User: What is this design aimed at, and how does it sit?
Target, a homing endonuclease LAGLIDADG domain-containing protein: MLSEDYIIGLVDGEGSFYVRLNEDIRRRNKVELKFSVKLRHQDKEILEELQKSFGCGKIYLQKDRRPNHTDCYRFEVNNKKDIAEKVIPFFEKNPPKIQSRKKDFDLFKQIADLSQMTELNMEKINLLKQEMHWGLAVYGKTVRTVGNQ
Starting minibinder, 76 residues: QEKFVYQPKYGETKEGIKEFAAELAKFIIRVDIPESVKKEFSDELDRLIAMLKNPANYDDVFEELQRLLNDVEDAQ

A model of the two together, with the target as the first chain:
Amino acid sequence: MLSEDYIIGLVDGEGSFYVRLNEDIRRRNKVELKFSVKLRHQDKEILEELQKSFGCGKIYLQKDRRPNHTDCYRFEVNNKKDIAEKVIPFFEKNPPKIQSRKKDFDLFKQIADLSQMTELNMEKINLLKQEMHWGLAVYGKTVRTVGNQ
Amino acid sequence: QEKFVYQPKYGETKEGIKEFAAELAKFIIRVDIPESVKKEFSDELDRLIAMLKNPANYDDVFEELQRLLNDVEDAQ
């Protein structure tokens, strides 16, 4: 198991709190939540240790089709129960130290709380989500379209 | 609550994606949710499997299966 300080440092550098809002009427889940850490494929063992430390989450291969780039693995926690019971309590006790990451966590937590309500205030959730992505994301490949978004 | 404990060999291959889909089908059957909701998930799963006829869809189907799994987990 990884120490709490190691996890905080790893998440400051490589961690992400994501929210996806679904407009597809076929999808029951209007608000998707994700906590993730993406590392190059050779560093997969750290993600396995992270999975053991949280006691939840899944590890997926993420192919990079660009020349001269390597594939990555993603550790992800997506389901609302594990987010509420394992992810959020960890970072409430152990806040990210980089201010932008802490702000993203605080907004992520607010959205997670709102997403559990029987009636969803999608307007408020969308406003909170917009504060999470003030420009190009650190991870590049998850960049929102600029312009009219 | 039922857990999806199968850790398939995730990858870009048709066979790996089909294995993931097969395990998800079993998971949908096991979860304790209304049958109408199971049918909605099963119909979406069938649609995703049909998309595997075109190799250009493999990455999209793989991502959508991950999202469907999360939806099933959240529906419990």

Model: The structures and binding changes here are all predictions, not measurements. The binder's fourth helix lies against target strand residues, including Lys58 and Tyr60, and neighbouring loops rich in arginine and asparagine. Its third helix reaches target Arg26 and Arg28. Each mutant is compared with the parent, the best design so far.

User: Binder Asp74, in helix 4, hydrogen-bonds to target Asn29 and the Lys80 backbone, and salt-bridges to Lys80. How would you describe the impact of aspartate 74 to glutamate?

Model: Strongly negative, most likely. No reliable pose emerges. The charge is unchanged, so the extra carbon probably misplaces the carboxylate.

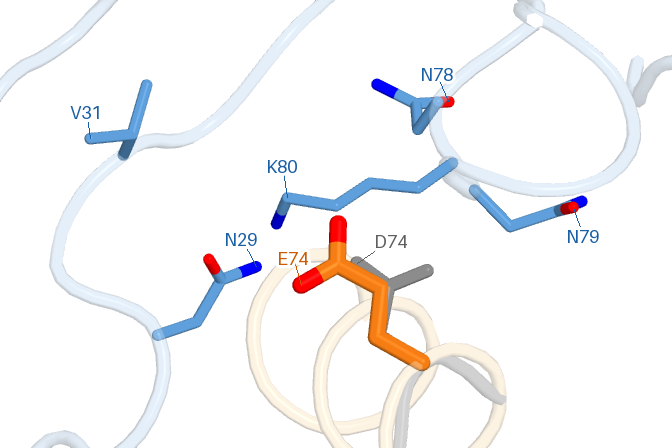
Aspartate 74 to glutamate overlaid on the parent's pose near Asn29 and Lys80, with the old side chain gray, the new orange and target residues blue. Only one of the repeated predictions is pictured each time, with dashes for its possible hydrogen bonds; the discussion ignores those that don't recur across predictions.

User: Asn70, in helix 4, rests against target Asn78. Claim: asparagine 70 to aspartate makes a better binder. Agree or disagree?

Model: Disagree; predicted binding is worse, and the pose is uncertain. This spot may prefer a neutral side chain.

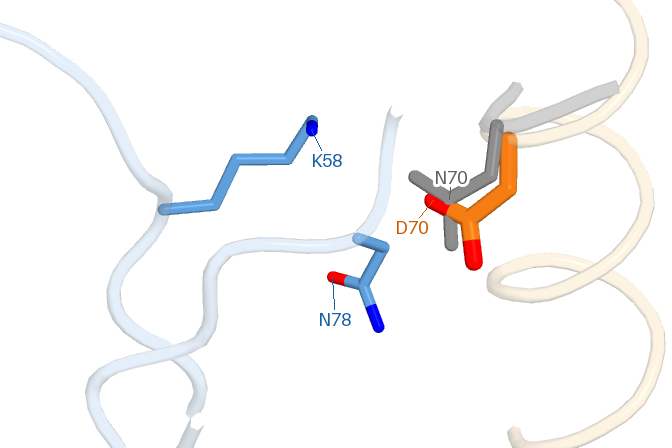
Asparagine 70 to aspartate, with target Lys58 and Asn78.

User: Glu40, in helix 3, pairs with target Arg28; Glu73, in helix 4, pairs with target Lys58 and touches Asn79. Should I expect better or worse binding from glutamate 40 to leucine with glutamate 73 to glutamine?

Model: Far worse, with no dependable pose. Removing two salt bridges is a plausible cause, though their shares can't be separated.

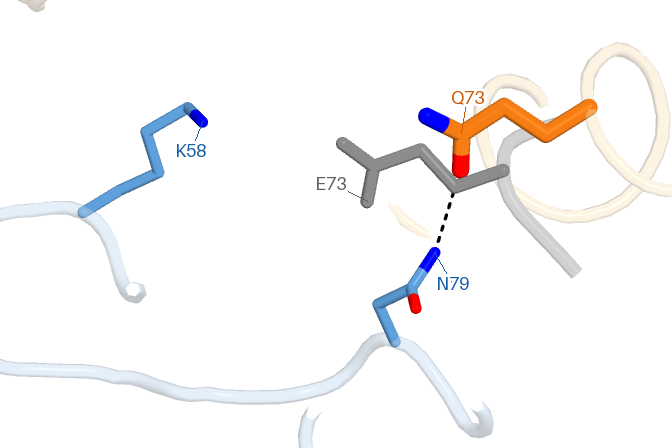
Glutamate 73 to glutamine, with target Lys58 and Asn79.

User: Arg67, in helix 4, lies against target Arg20 and Arg27, hydrogen-bonds to Asn22 and salt-bridges to Glu32. Is arginine 67 to serine a gain-of-affinity mutation?

Model: No, it reduces predicted affinity and leaves the pose unsettled. Arginine's reach to those polar partners apparently outweighs repulsion from its positive neighbours.

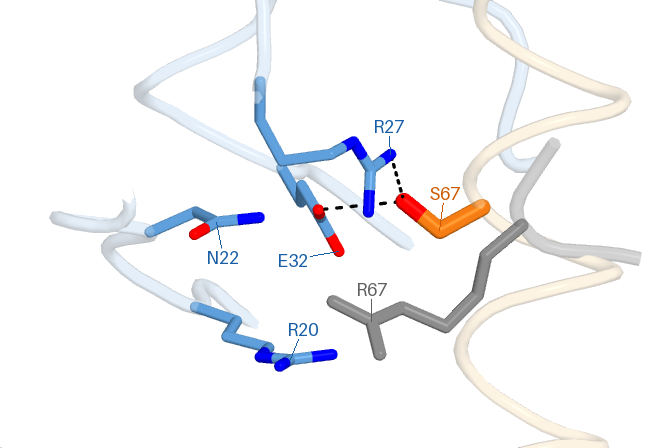
Arginine 67 to serine, with target Arg20, Asn22, Arg27 and Glu32.

User: Neighbouring Gln66 packs against target Tyr60 and hydrogen-bonds to Arg74. Does glutamine 66 to serine, with arginine 67 to lysine, make the binder stick better?

Model: No, modelled binding is far worse, without a trustworthy pose. Serine is shorter and lysine offers fewer hydrogen bonds; either could matter.

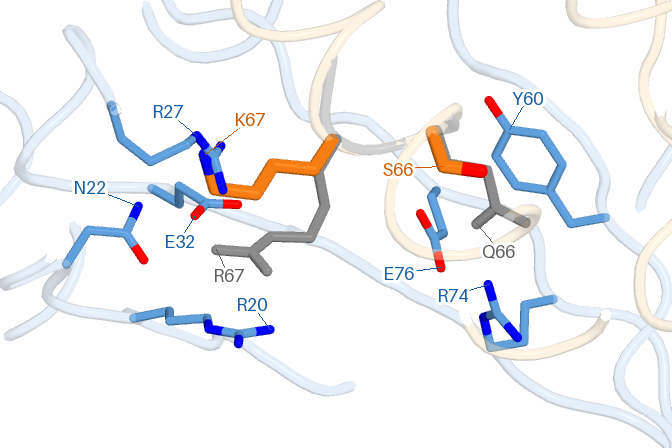
Glutamine 66 to serine and arginine 67 to lysine, overlaid on the parent's pose near target Glu32, Tyr60 and Arg74.

User: Binder Tyr58, in helix 4, has no consistent target contact. What is the impact of tyrosine 58 to glutamate?

Model: Positive, most likely, and this becomes the parent. Glutamate makes no consistent contact here either, but its charge may suit nearby target Lys63 and Arg65.

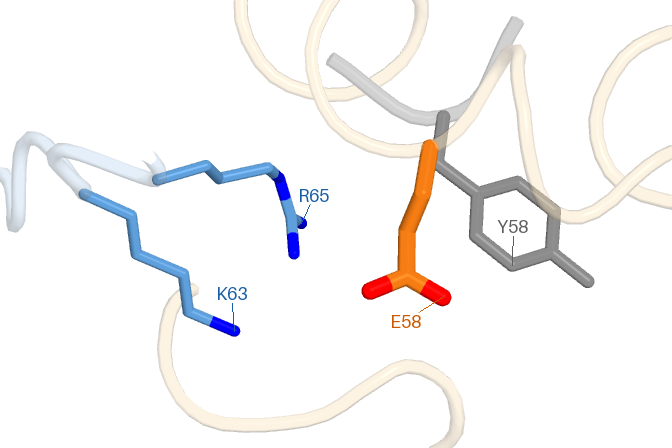
Tyrosine 58 to glutamate, with target Lys63 and Arg65.

User: Gln7, in a loop, initially hydrogen-bonds to the target's Ile59 backbone but has no stable contact in this parent. Claim: glutamine 7 to leucine binds better. Agree?

Model: Agree, it is predicted to bind better and is carried forward. Leucine gains no stable contact, so the interface doesn't explain why.

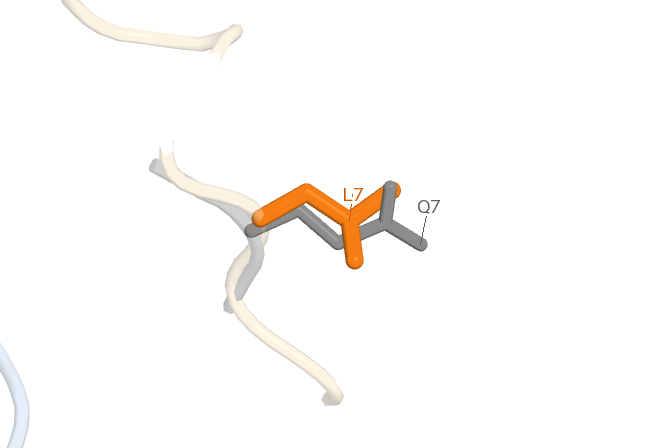
Glutamine 7 to leucine, with no target residue close enough to draw.

User: Loop residue Tyr6 lies against target Lys58 and Tyr60, and Gln66 still meets target Tyr60 and Arg74. Is tyrosine 6 to glutamine with glutamine 66 to leucine better or worse?

Model: Far worse in the prediction, with no convincing pose. Losing the aromatic ring, the hydrogen-bonding amide or both could be responsible.

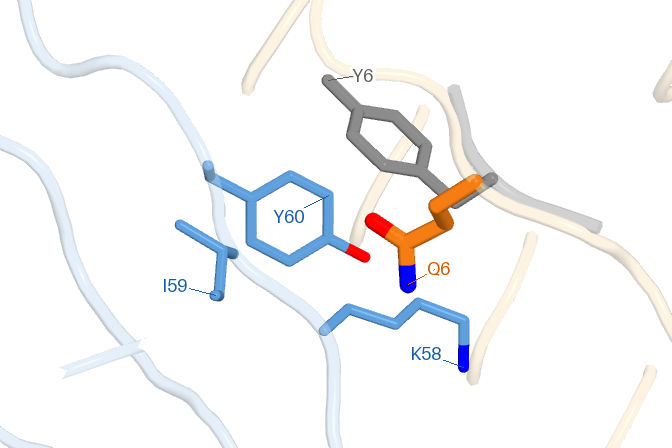
Tyrosine 6 to glutamine, overlaid on the parent's pose near target Lys58, Ile59 and Tyr60.

User: Glu19, in helix 2, has no regular target partner, while Asn70 touches target Asn78. Does glutamate 19 to lysine with asparagine 70 to serine gain affinity?

Model: Yes, computed affinity improves, and both mutations join the parent. Lys19 has no regular partner, and Ser70 keeps the Asn78 contact. Binder Gln1, Pro8 and Glu73 pick up target Lys81, Lys44 and Asn79, respectively. Small, neutral serine may ease the fit, but neither mutation can be credited alone.

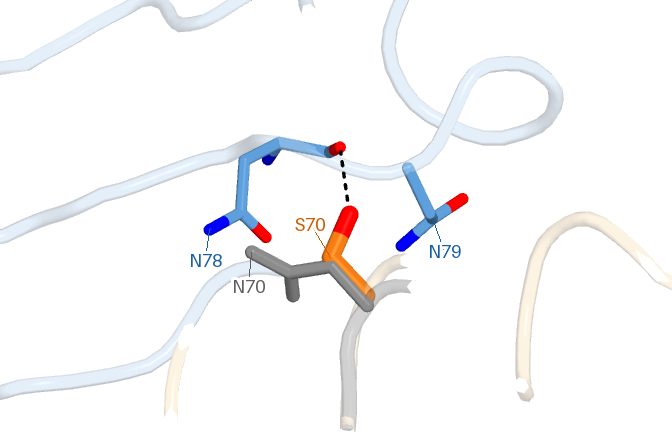
Asparagine 70 to serine, with target Asn78 and Asn79.

User: Leu69, in helix 4, packs against target Lys58. Does leucine 69 to tyrosine tighten binding?

Model: No, expected binding is much worse. Tyrosine still meets Lys58, but contacts rearrange: binder Tyr6 loses target Tyr60, and Pro8 trades target Lys44 for Tyr73. The ring probably crowds the binder's N-terminal segment.

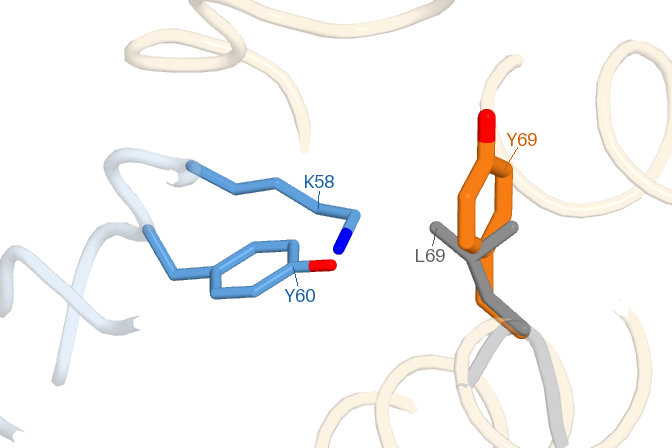
Leucine 69 to tyrosine, with target Lys58 and Tyr60.

User: Arg47, in helix 3, now has no persistent target contact. How would you describe the impact of arginine 47 to lysine?

Model: Negligible, most likely, so the parent stays. Lysine keeps the charge and also lacks a partner, although binder Arg67 loses its hydrogen bond to target Asn22.

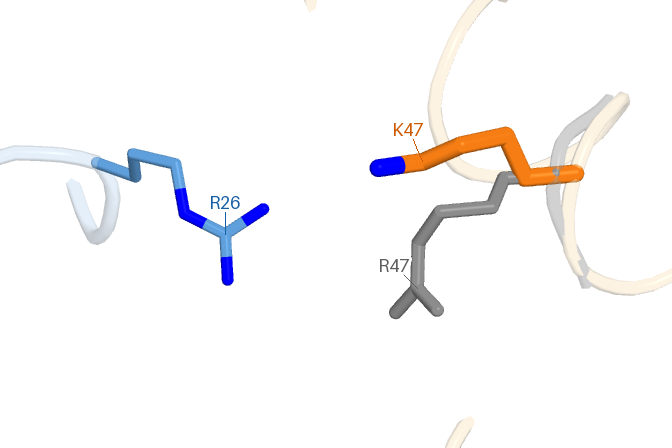
Arginine 47 to lysine, with target Arg26.

User: Tyr6 touches target Lys58 and Tyr60; Arg67 engages target Arg20, Asn22 and Glu32. Claim: tyrosine 6 to methionine with arginine 67 to tyrosine binds better. Agree?

Model: Disagree; it is predicted to bind far worse. Met6 keeps both contacts. Tyr67 touches Arg20 and Glu32 without the salt bridge or Asn22 bond, and Gln66 loses target Arg74. Those polar losses may explain it, though Met6 could contribute.

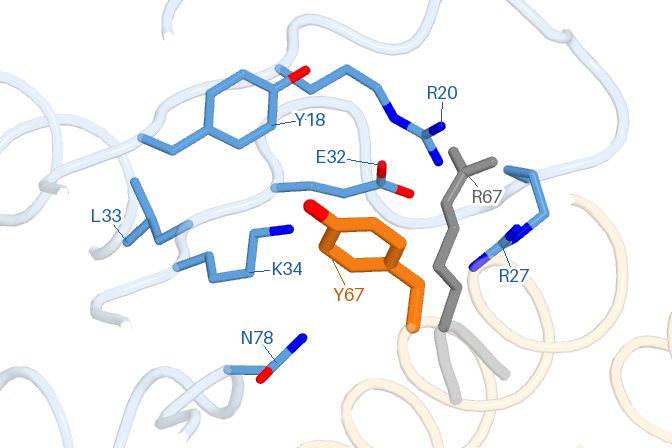
Arginine 67 to tyrosine, with target Arg20, Arg27 and Glu32.

User: Gln66 contacts target Tyr60 and Arg74. Would a mutant with only glutamine 66 to tyrosine bind better or worse?

Model: Worse; predicted binding drops sharply. Tyr66 packs against target Lys58 and Tyr60 but lacks the Arg74 bond, while binder Tyr6 loses both its partners. The ring seems to displace it.

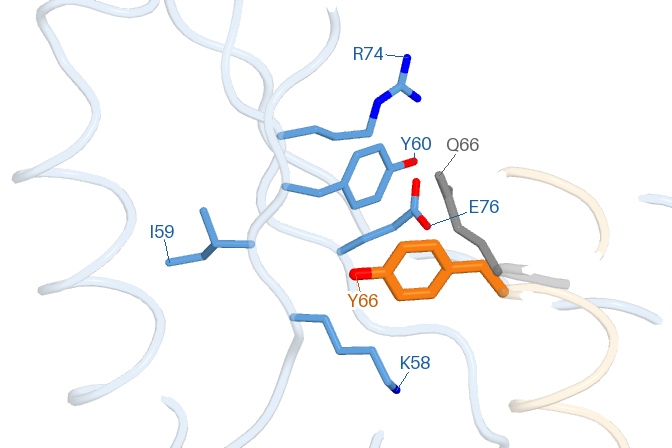
Glutamine 66 to tyrosine, with target Lys58, Tyr60 and Arg74.

User: At that same site, is glutamine 66 to histidine a gain-of-affinity mutation?

Model: No, modelled affinity falls. Histidine also touches target Lys58 and Tyr60 without bonding to Arg74, and binder Glu73 loses its Lys58 salt bridge. Neither ring appears to reproduce glutamine's hydrogen-bond geometry.

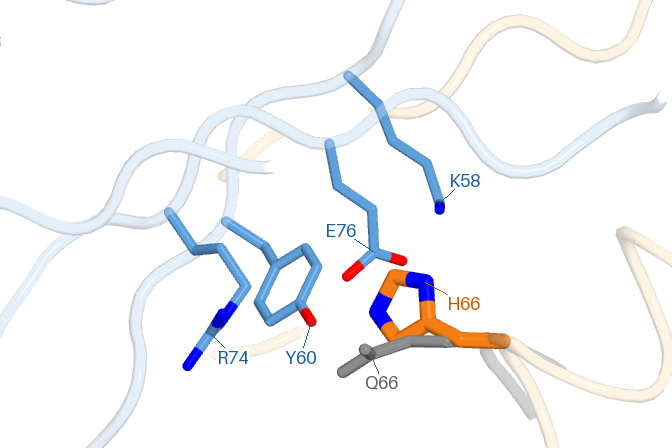
Glutamine 66 to histidine, with target Lys58, Tyr60 and Arg74.

User: Glu73 salt-bridges to target Lys58 and touches Asn79. Does glutamate 73 to leucine help the binder stick?

Model: No, computed binding is far worse, with no credible pose. Leucine cannot pair with lysine, so the acid probably matters, consistent with the earlier double mutant containing Gln73.

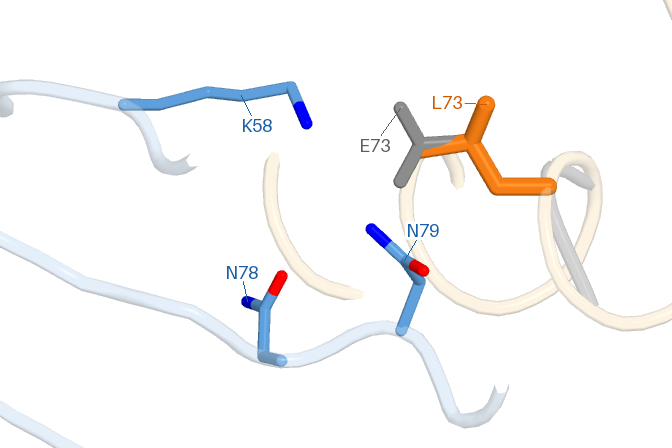
Glutamate 73 to leucine, overlaid on the parent's pose near target Lys58 and Asn79.

User: Glu44, in helix 3, initially pairs with target Arg26 but has no lasting contact in this parent. What is the impact of glutamate 44 to aspartate?

Model: Negative, most likely. Aspartate has no lasting contact either, so contacts offer no explanation; its lower helix propensity might.

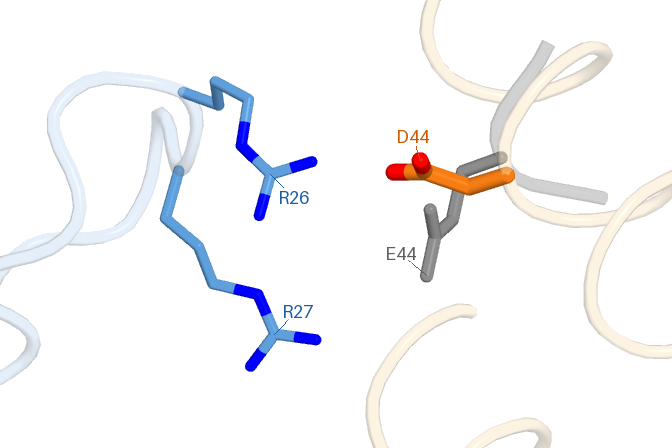
Glutamate 44 to aspartate, with target Arg26 and Arg27.

User: Gly11, in helix 1, just grazes target Leu61 and Lys63. Claim: glycine 11 to arginine binds better. Agree or disagree?

Model: Disagree; predicted binding is worse. Arginine packs against both but brings positive charge near target Lys63 and Arg65. Crowding and repulsion may each contribute.

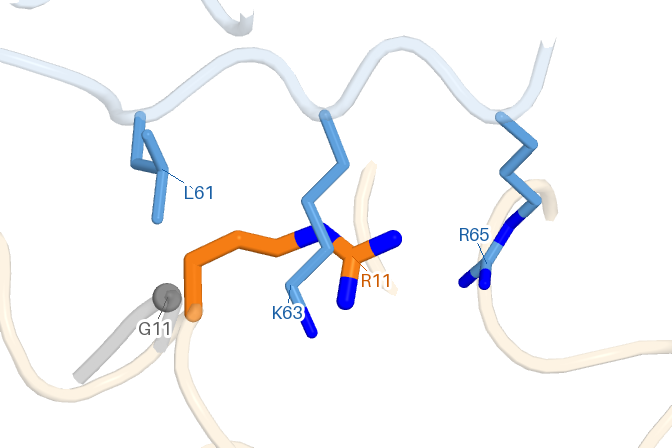
Glycine 11 to arginine, with target Leu61, Lys63 and Arg65.

User: From that same lightly touching glycine, is glycine 11 to serine better or worse?

Model: Far worse, by prediction. Serine touches target Tyr60 and Leu61 and hydrogen-bonds to the Leu61 backbone, but binder Pro8 loses target Lys44 and Gln66 loses target Arg74. Even a small, neutral side chain seems to disturb the fit.

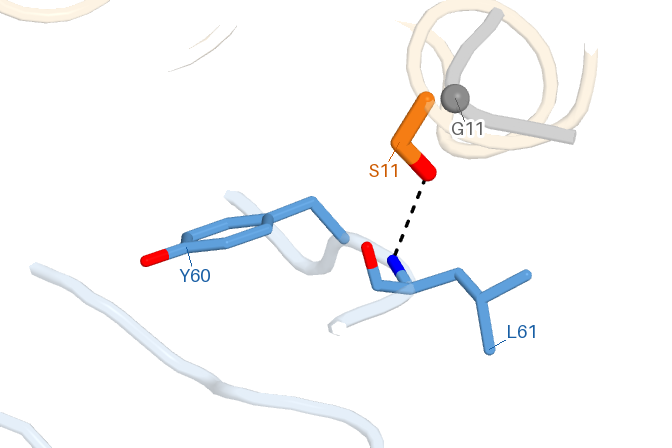
Glycine 11 to serine, with target Tyr60 and Leu61.

User: Which design comes out best?

Model: The one combining tyrosine 58 to glutamate, glutamine 7 to leucine, glutamate 19 to lysine and asparagine 70 to serine. Its predicted binding is far better than the starting design's, and its modelled interface is confident, with Glu58 now salt-bridging to target Arg65.
Final sequence: QEKFVYLPKYGETKEGIKKFAAELAKFIIRVDIPESVKKEFSDELDRLIAMLKNPANEDDVFEELQRLLSDVEDAQ

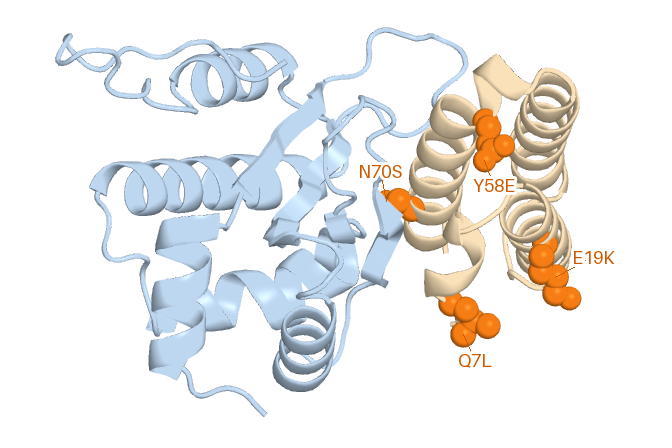
The final complex, with the target pale blue, the binder pale orange and changed side chains as orange spheres.

User: What does this target want from a binder?

Model: The predictions favor acids facing its basic surface, mostly from helix 4: Asp74 at target Lys80 and Asn29, Glu73 at target Lys58, and Glu58 near target Arg65. Binder Glu40, Asp59 and Asp71 also form salt bridges, though none is tested alone.

They also favor Gln66 for its bond to target Arg74, Arg67 for reaching target Glu32 and Asn22, and a small neutral residue at binder position 70. Binder Tyr6, Phe62 and Leu69 provide packing around target Lys58 and Tyr60.

On the binder, they argue against rings at 66 or 69, replacing Gly11, lengthening Asp74, shortening Glu44, removing the charge at 73 or adding an acid at 70. New contacts are a poor bargain when they displace the existing polar network.